# A nanobody against a DUF5615 domain-containing protein

The target is a DUF5615 domain-containing protein from Hyphomicrobiales.

Target sequence: MNLDFLIDECLHRRLVDLAAARGHLAEHVVRLGLAGTPDGLIAGAAVGRGAVLVTNNRRDFRRIYARLPRHPGLAVIVPNGPLALQARLFEGLMIHLEDHAPADCLVEIDAAGAVTLEPWSAARSD

Starting nanobody, numbered sequentially along the chain: QVQLQESGGGLVQAGGSLRLSCAASGSLSSMIFVGWYRQAPGKQREFVAISDSAESFAAGSVKGRFTISRDNAKNTVYLQMNSLEPEDTAVYYCNVPWQGEQYWGQGTQVTVSA

Backbone model:
Amino acid sequence: MNLDFLIDECLHRRLVDLAAARGHLAEHVVRLGLAGTPDGLIAGAAVGRGAVLVTNNRRDFRRIYARLPRHPGLAVIVPNGPLALQARLFEGLMIHLEDHAPADCLVEIDAAGAVTLEPWSAARSD
Amino acid sequence: QVQLQESGGGLVQAGGSLRLSCAASGSLSSMIFVGWYRQAPGKQREFVAISDSAESFAAGSVKGRFTISRDNAKNTVYLQMNSLEPEDTAVYYCNVPWQGEQYWGQGTQVTVSA
Repeated sequence: MNLDFLIDECLHRRLVDLAAARGHLAEHVVRLGLAGTPDGLIAGAAVGRGAVLVTNNRRDFRRIYARLPRHPGLAVIVPNGPLALQARLFEGLMIHLEDHAPADCLVEIDAAGAVTLEPWSAARSD
Repeated sequence: QVQLQESGGGLVQAGGSLRLSCAASGSLSSMIFVGWYRQAPGKQREFVAISDSAESFAAGSVKGRFTISRDNAKNTVYLQMNSLEPEDTAVYYCNVPWQGEQYWGQGTQVTVSA
């Protein structure tokens, strides 16, 4: 199944090429003219696009996504690092998500490449 | 289900203004994000503006010229477009993500002549 990713400005824009190489859609926030956008509205752009947001900024986006009743998924590349590390971890992330739907989930990949996928509480206020 | 209906498009000369409206069938106060996108002939749909209940943001190409707003009592989202340029010519769509789905209107044509 083809996924759609929105790559946050903290991550390298070349990750778009890696998603495309696996048959996914992706775009980087800077190329969309979203540089400097408040994090809540970056999340809004991802949700409005139907895209998994990929970021290194776990704390700010975890708080934002916790308030959303439904979303396409939040994916966090936990370690900071150069492009080579980001690329390796993003590829491992995509491989996992090709078999495990990210909607309504927090997805994290650590420095060792271990992926966790945690659904937000299914009991929403609606 | 959310139904969205855009209106207010038309032909305008460069430098002019238009206000687009998007009427929603559901309660806008329950919808966290509302947005405007546009698609010019032969191009991909592009982001124009987005807001939540507290903040709004417009794409760099229209920043300072376009303002998104909403009136929850009227269930209507607006896009105020000022200082229009021929490059703004496109079909404009409003967007509301709701309950895990993305809802779009049918679009309204804006044409800016030199």

All structures and outcomes here are computed predictions, and none has been checked by experiment.

## CDR1 and CDR2 against the target helix

Step 1 made two changes in the binder's CDR1, I32E and F33Y. I32 had rested on target L68, and F33 on target A43, G44, V47 and L68. With both in place, the binder was predicted to bind less well than the starting design, which remained the template. No reliable pose emerged. Both changes brought polar groups to a greasy patch, a possible cost that could not be assigned to either alone.

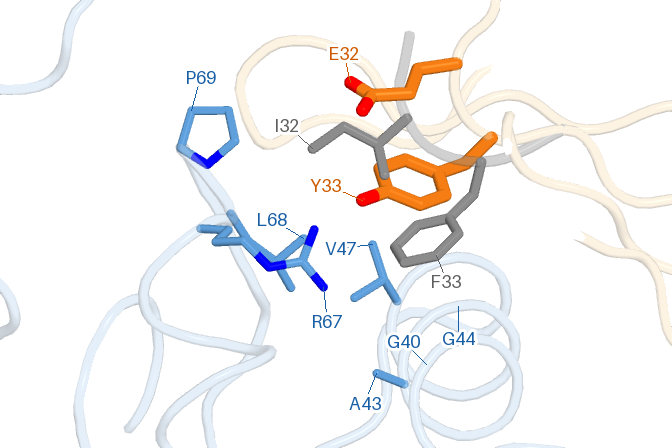
I32E and F33Y, laid onto the earlier pose near target A43, G44, V47 and L68, with old side chains gray, new ones orange and target residues blue. Here and below, any dashes link polar atoms that lie close in one sampled model; the discussion ignores those that don't recur across predictions.

Step 2 tried S56V in CDR2, where the serine only grazed target L41. Once this change was made, the predicted interaction weakened, and the binder could not be placed with confidence. A valine beside a leucine sounds reasonable, but its branching may have disturbed the loop.

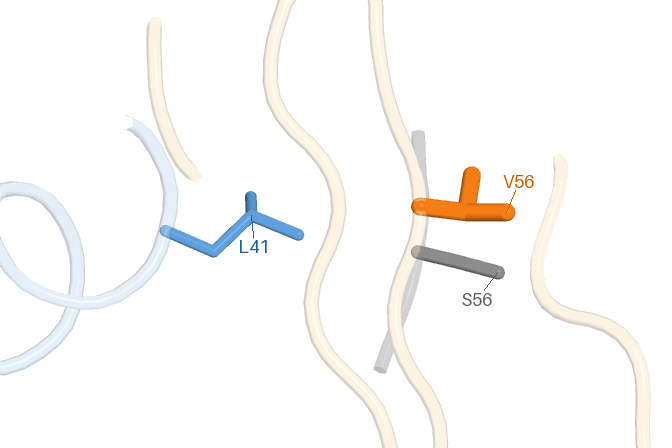
S56V beside target L41.

Step 3 replaced the same lightly touching serine with a large aromatic, S56W. This binder was predicted to stick less well than the template, again without a dependable pose. Together with the valine, it suggested that hydrophobic bulk was of little use here.

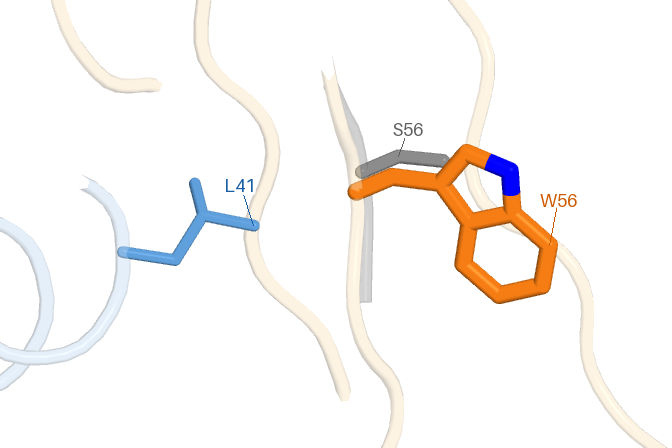
S56W near target L41.

Step 4, D52S, shortened a CDR2 residue that lay against target L41. The model estimated that this diminished binding, and it gave no trustworthy arrangement. Serine may have been too short to keep the contact.

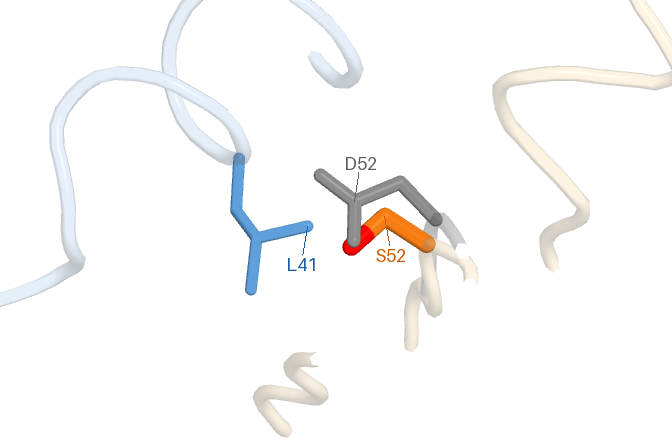
D52S and target L41.

Step 5 combined F33I with I50T. The binder's F33 covered target A43, G44, V47 and L68, while its I50 sat on target L41 and G44. With these changes, expected binding fell and the pose was uncertain. Target glycine and alanine leave a flat stretch of helix, and either smaller side chain could have left it poorly covered.

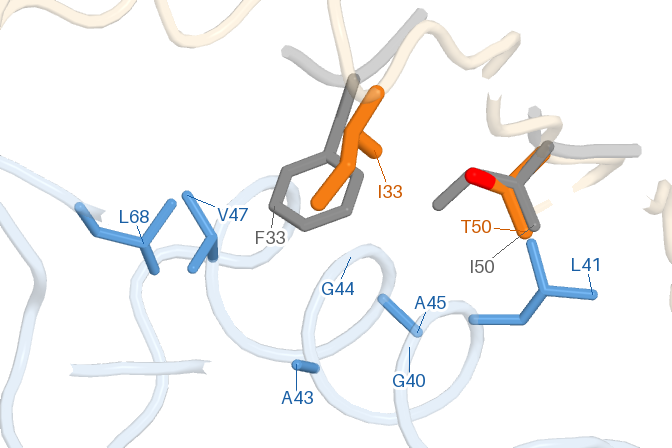
F33I and I50T over target L41, A43, G44, V47 and L68.

## CDR3 and its neighbouring loops

Step 6 introduced P97V in CDR3, where the proline touched target V47 and G48. Once it was made, the modelled interaction was undermined, and no convincing complex formed. Valine perhaps gave up proline's rigidity without reaching any new surface.

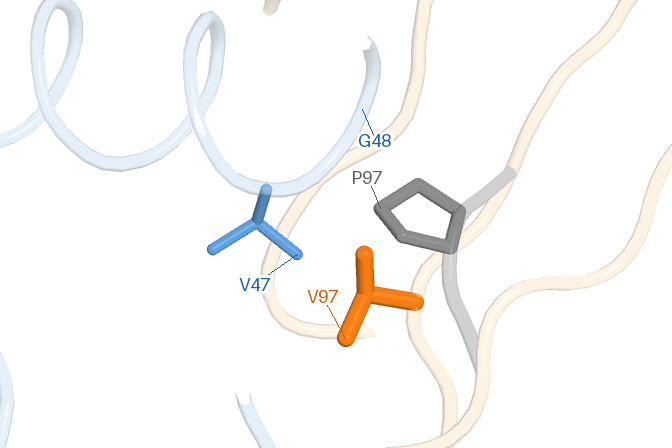
P97V next to target V47 and G48.

Step 7 paired I50V, trimming the residue on target L41 and G44, with G100S, at a CDR3 glycine that just brushed target R70. The binder bearing both was predicted to hold less well than the template, and its placement was unresolved. Lost packing or restricted loop flexibility could each have been responsible.

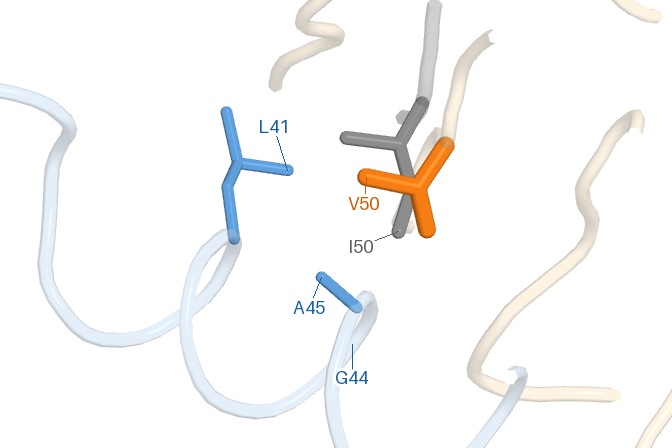
I50V facing target L41, G44 and A45.

Step 8 shortened two CDR3 glutamines, through Q99S and Q102N. Q99 scarcely met target R70, whereas Q102 hydrogen-bonded to the backbone of target V47 and lay against target G48 and G50. The model estimated weaker binding for the pair. Without a credible pose, the contacts offered no explanation.

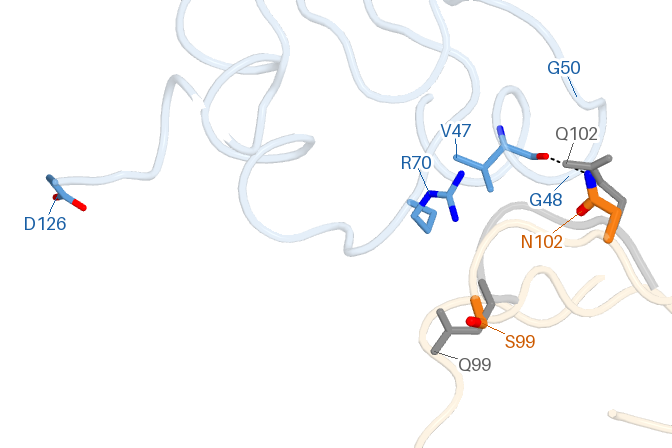
Q99S and Q102N near target V47, G48, G50 and R70.

Step 9 revisited P97V, together with G100Y. The proline had contacted target V47 and G48, and the glycine only the fringe of target R70. With these in place, predicted binding dropped and the docking was unreliable. The valine had already fared poorly alone, and the tyrosine did not rescue it.

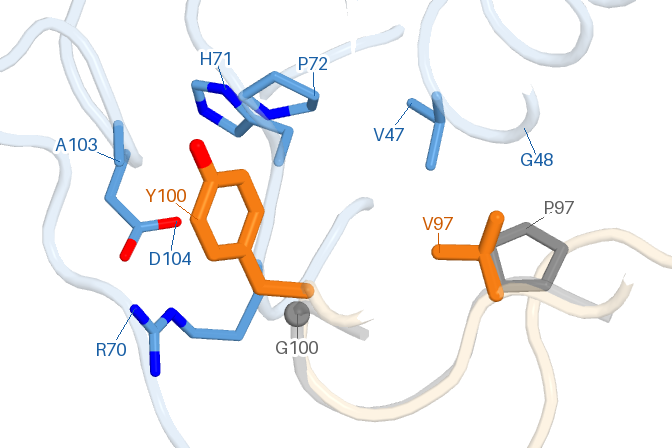
P97V and G100Y near target V47, G48 and R70.

Step 10 exchanged that same proline, on target V47 and G48, for an aromatic through P97Y. Once it was made, the predicted interaction strengthened, and this design became the template. Y97 gave up target G48 but kept V47, reached L68 and P69, and hydrogen-bonded to the R70 backbone. The binder's Q102 also gained packing on target V47. Tyrosine probably worked where valine had not because it could span from the helix to the adjacent target loop, offering both a ring and a polar tip.

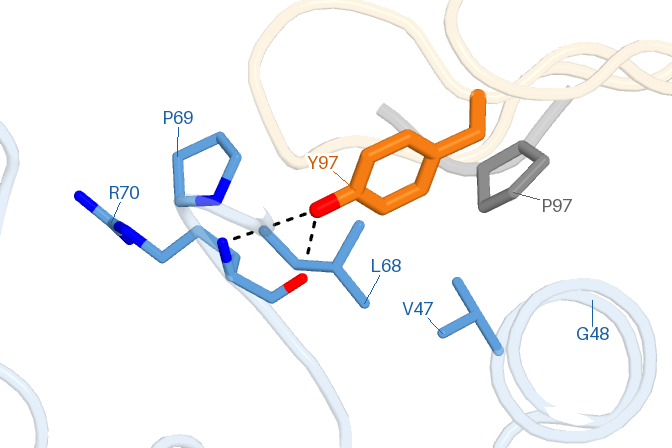
P97Y among target V47, G48, L68, P69 and R70.

Step 11 returned to CDR1 and CDR2 with I32L and S51D. I32 leaned on target L68, and S51 made only glancing contact with target L41. This binder was predicted to stick far less well than the template and had no settled pose. A charge near the target leucine may have been costly, though the reshaped residue 32 could also have contributed.

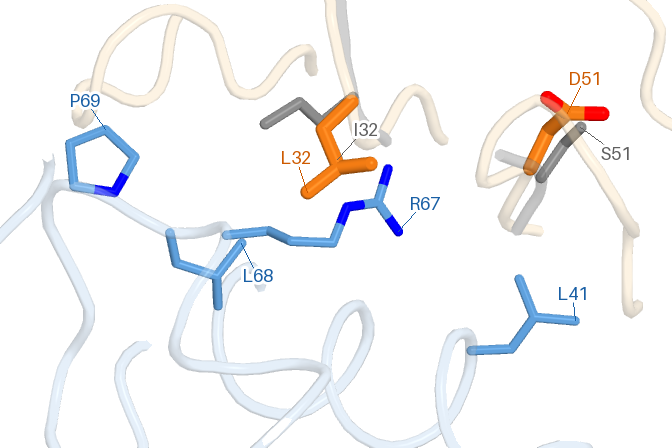
I32L and S51D near target L41 and L68.

Step 12 tested Q102N alone. The glutamine now packed on target V47 as well as bonding to its backbone. The model estimated that the change boosted binding, and it was carried forward. N102 kept the hydrogen bond and shed the packing, so the contacts did not explain the gain, although a shorter amide may be cheaper to immobilise. The loss in step 8 might therefore have reflected Q99S or the absence of Y97.

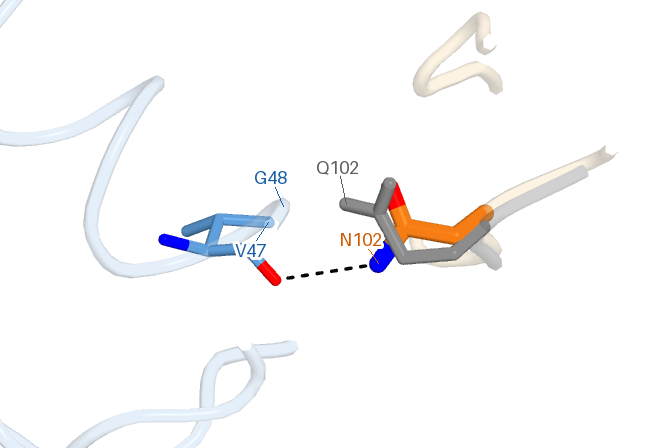
Q102N beside target V47 and G48.

Step 13 made N102E, replacing the amide bonded to the backbone of target V47. With glutamate in place, the binder was expected to bind far worse, and no pose could be trusted. If that bond went to the target's carbonyl oxygen, a carboxylate would have been unable to donate to it and would have repelled it instead.

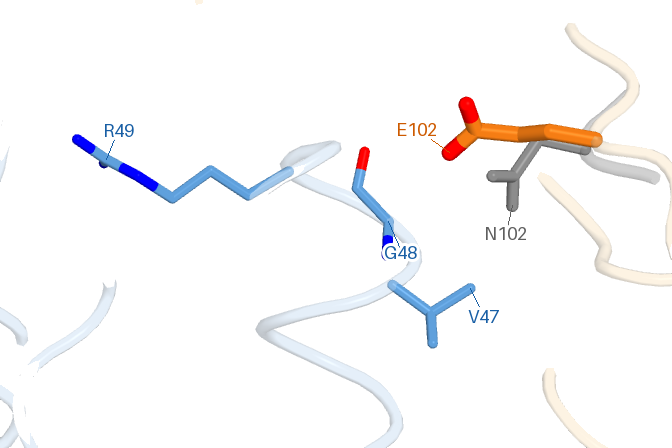
N102E, laid onto the earlier pose near target V47, G48 and R49.

## CDR2 at target L34, T37 and L41

Step 14 combined D52N and F57D. The binder's D52 lay on target L41, and its F57 on target G33, L34 and T37. Once both were made, the predicted interaction was greatly strengthened, giving a new template. N52 stayed on target L41, while D57 retained target L34 and T37 and added a hydrogen bond to T37. The binder's E55 gained contact with target L41, and its framework K63 bonded to the backbone of target G33. This target loop seemed to welcome polar partners, and neutralising residue 52 may have suited the leucine, but neither change was tested alone.

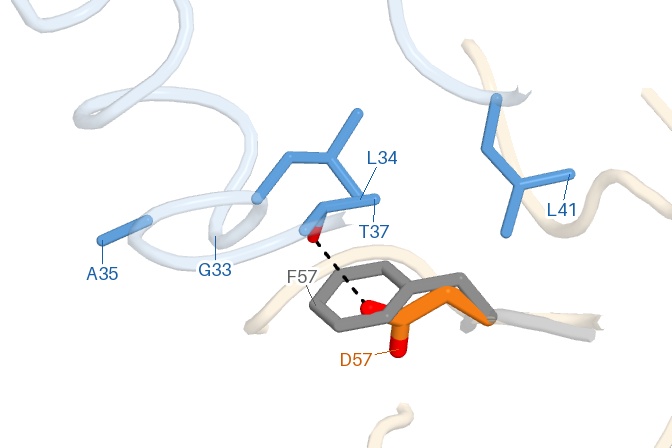
F57D against target G33, L34 and T37.

Step 15 introduced two tyrosines, N52Y and G100Y. N52 had packed on target L41, and G100 had skimmed target P69 and R70. The binder bearing them was predicted to stick far worse than the template, with no well-defined pose. Either ring may have crowded its surroundings.

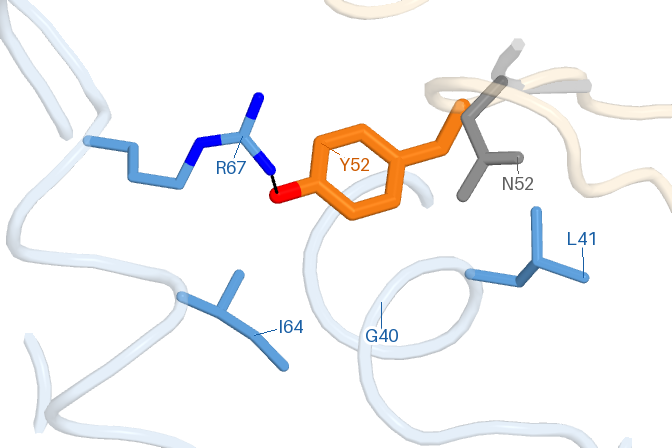
N52Y near target G40, L41, I64 and R67.

## The helix face and its edges

Step 16 brought together F33Y and N102W. F33 rested on target A43, G44 and L68, and N102 bonded to the backbone of target V47. The model estimated that the pair sharply diminished binding. Y33 packed on target G40 and G44 and bonded to both backbones, but left A43 and L68. W102 kept the bond to target V47 and packed on V47 and G48. Meanwhile the binder's Y37 lost target G48, and its Y97 lost target L68. The added hydrogen bonds apparently did not repay the disrupted packing.

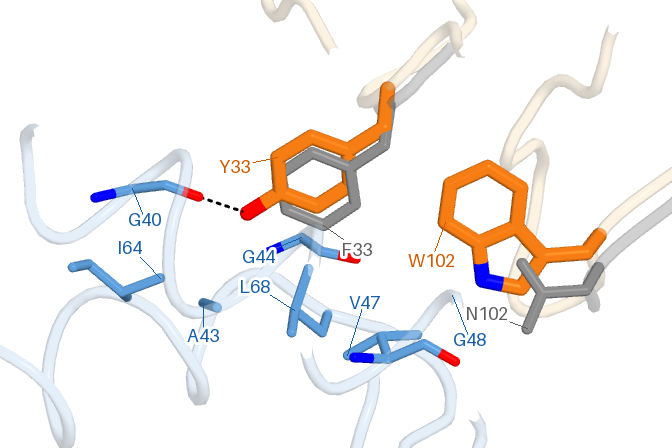
F33Y and N102W around target G40, G44, V47, G48 and L68.

Step 17 paired S56A with G100Y. Both old residues were marginal, S56 at target L41 and G100 at target P69 and R70. With these changes in place, predicted binding was far poorer. A56 still hardly touched target L41, and Y100 settled on target P69 and R70, while the binder's Y97 lost P69. The new ring may have competed with Y97, but losing the serine hydroxyl could also have mattered, since every replacement of S56 had accompanied a decline.

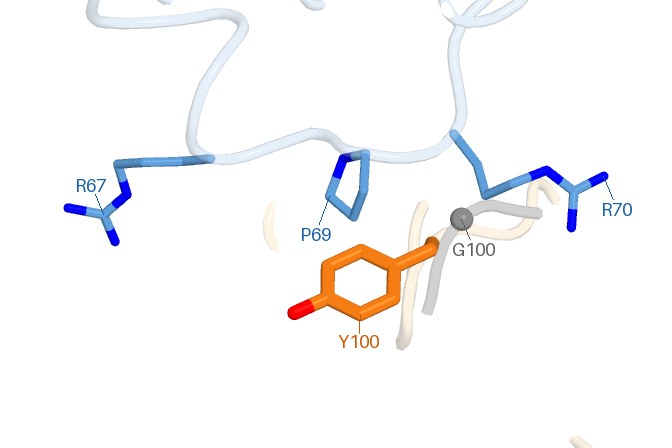
G100Y beside target R67, P69 and R70.

Step 18 made F33W and E55T. The phenylalanine covered target A43, G44 and L68, and the CDR2 glutamate touched target P38 and L41. Once both were made, the modelled interaction strengthened, and the pair entered the template. W33 kept all the phenylalanine's partners, added target V47 and hydrogen-bonded to the backbone of target G40. T55 kept only target L41, while the binder's I32 lost target L68 and its Y97 lost target P69. Unlike the tyrosine in step 16, the indole supplied a hydrogen bond while preserving the packing. That was a plausible source of the gain, though E55T may have shared in it.

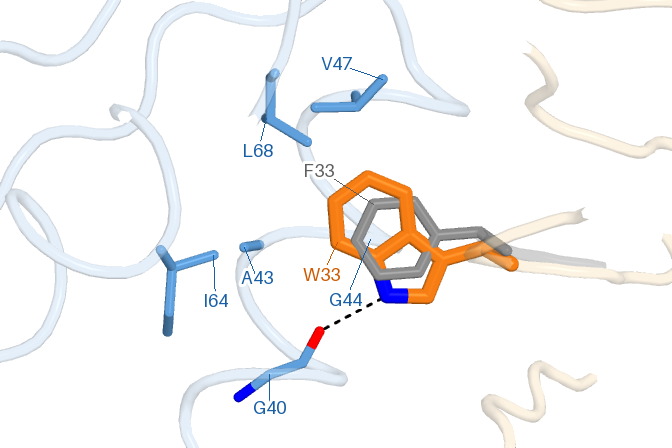
F33W over target G40, A43, G44, V47 and L68.

Step 19 substituted two serines, W33S and G100S. The tryptophan had bonded to target G40 and covered A43, G44, V47 and L68, while the glycine barely reached target P69 and R70. This binder was predicted to stick far less well than the template, and its position was undetermined. Serine could hardly have filled the indole's place, although the glycine change may have added to the loss.

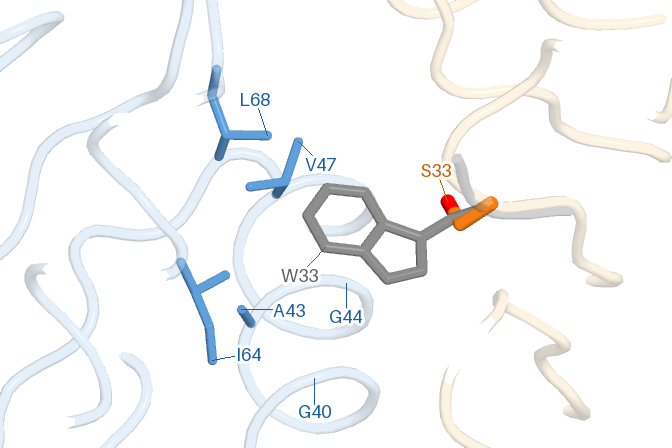
W33S, laid onto the earlier pose near target G40, A43, G44, V47 and L68.

## What the target wants from a binder

The best design came from step 18 and carried F33W, D52N, E55T, F57D, P97Y and Q102N. It was predicted to bind far better than the starting nanobody, with a confidently modelled interface.

Final sequence: QVQLQESGGGLVQAGGSLRLSCAASGSLSSMIWVGWYRQAPGKQREFVAISNSATSDAAGSVKGRFTISRDNAKNTVYLQMNSLEPEDTAVYYCNVYWQGENYWGQGTQVTVSA

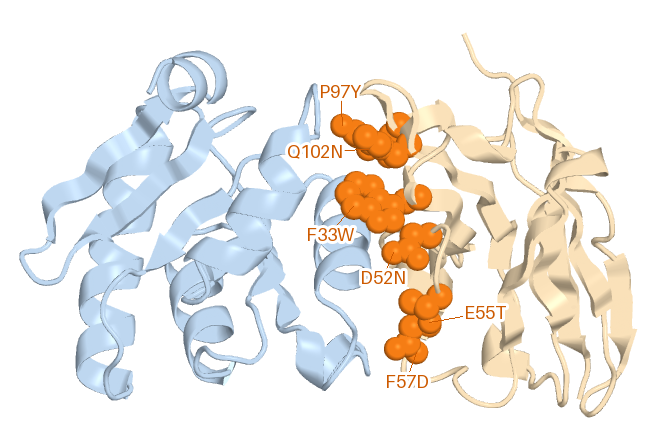
The whole final complex, with the target pale blue, the binder pale orange and side chains that differ from the start as orange spheres.

The predictions favored broad aromatics that could also hydrogen-bond to exposed target backbone. The binder's W33 covered the flat helix face around target G44, and its Y97 bridged target V47 to L68 and R70. Beside them, binder I50 supplied hydrophobic packing on target L41 and G44.

Around that core, the predictions favored compact polar side chains: binder N52 and T55 on target L41, D57 bonded to target T37, and N102 bonded to the backbone of target V47. Of the retained changes, only P97Y and Q102N were tested singly. The framework also took part, with binder Y37, Q44 and F47 on target G48, L25 and L34 respectively, and binder G60 and K63 bonded to the backbones of target L32 and G33.

The models argued against serine at binder position 52, hydrophobic bulk at 56, valine at 97 and glutamate at 102. Shrinking residue 33 or 50, or replacing I32 or G100, also accompanied predicted losses, though always alongside another change. Extra contacts alone were a poor guide, and the favored designs kept the aromatic core on target V47 and L68 while making polar bonds around it.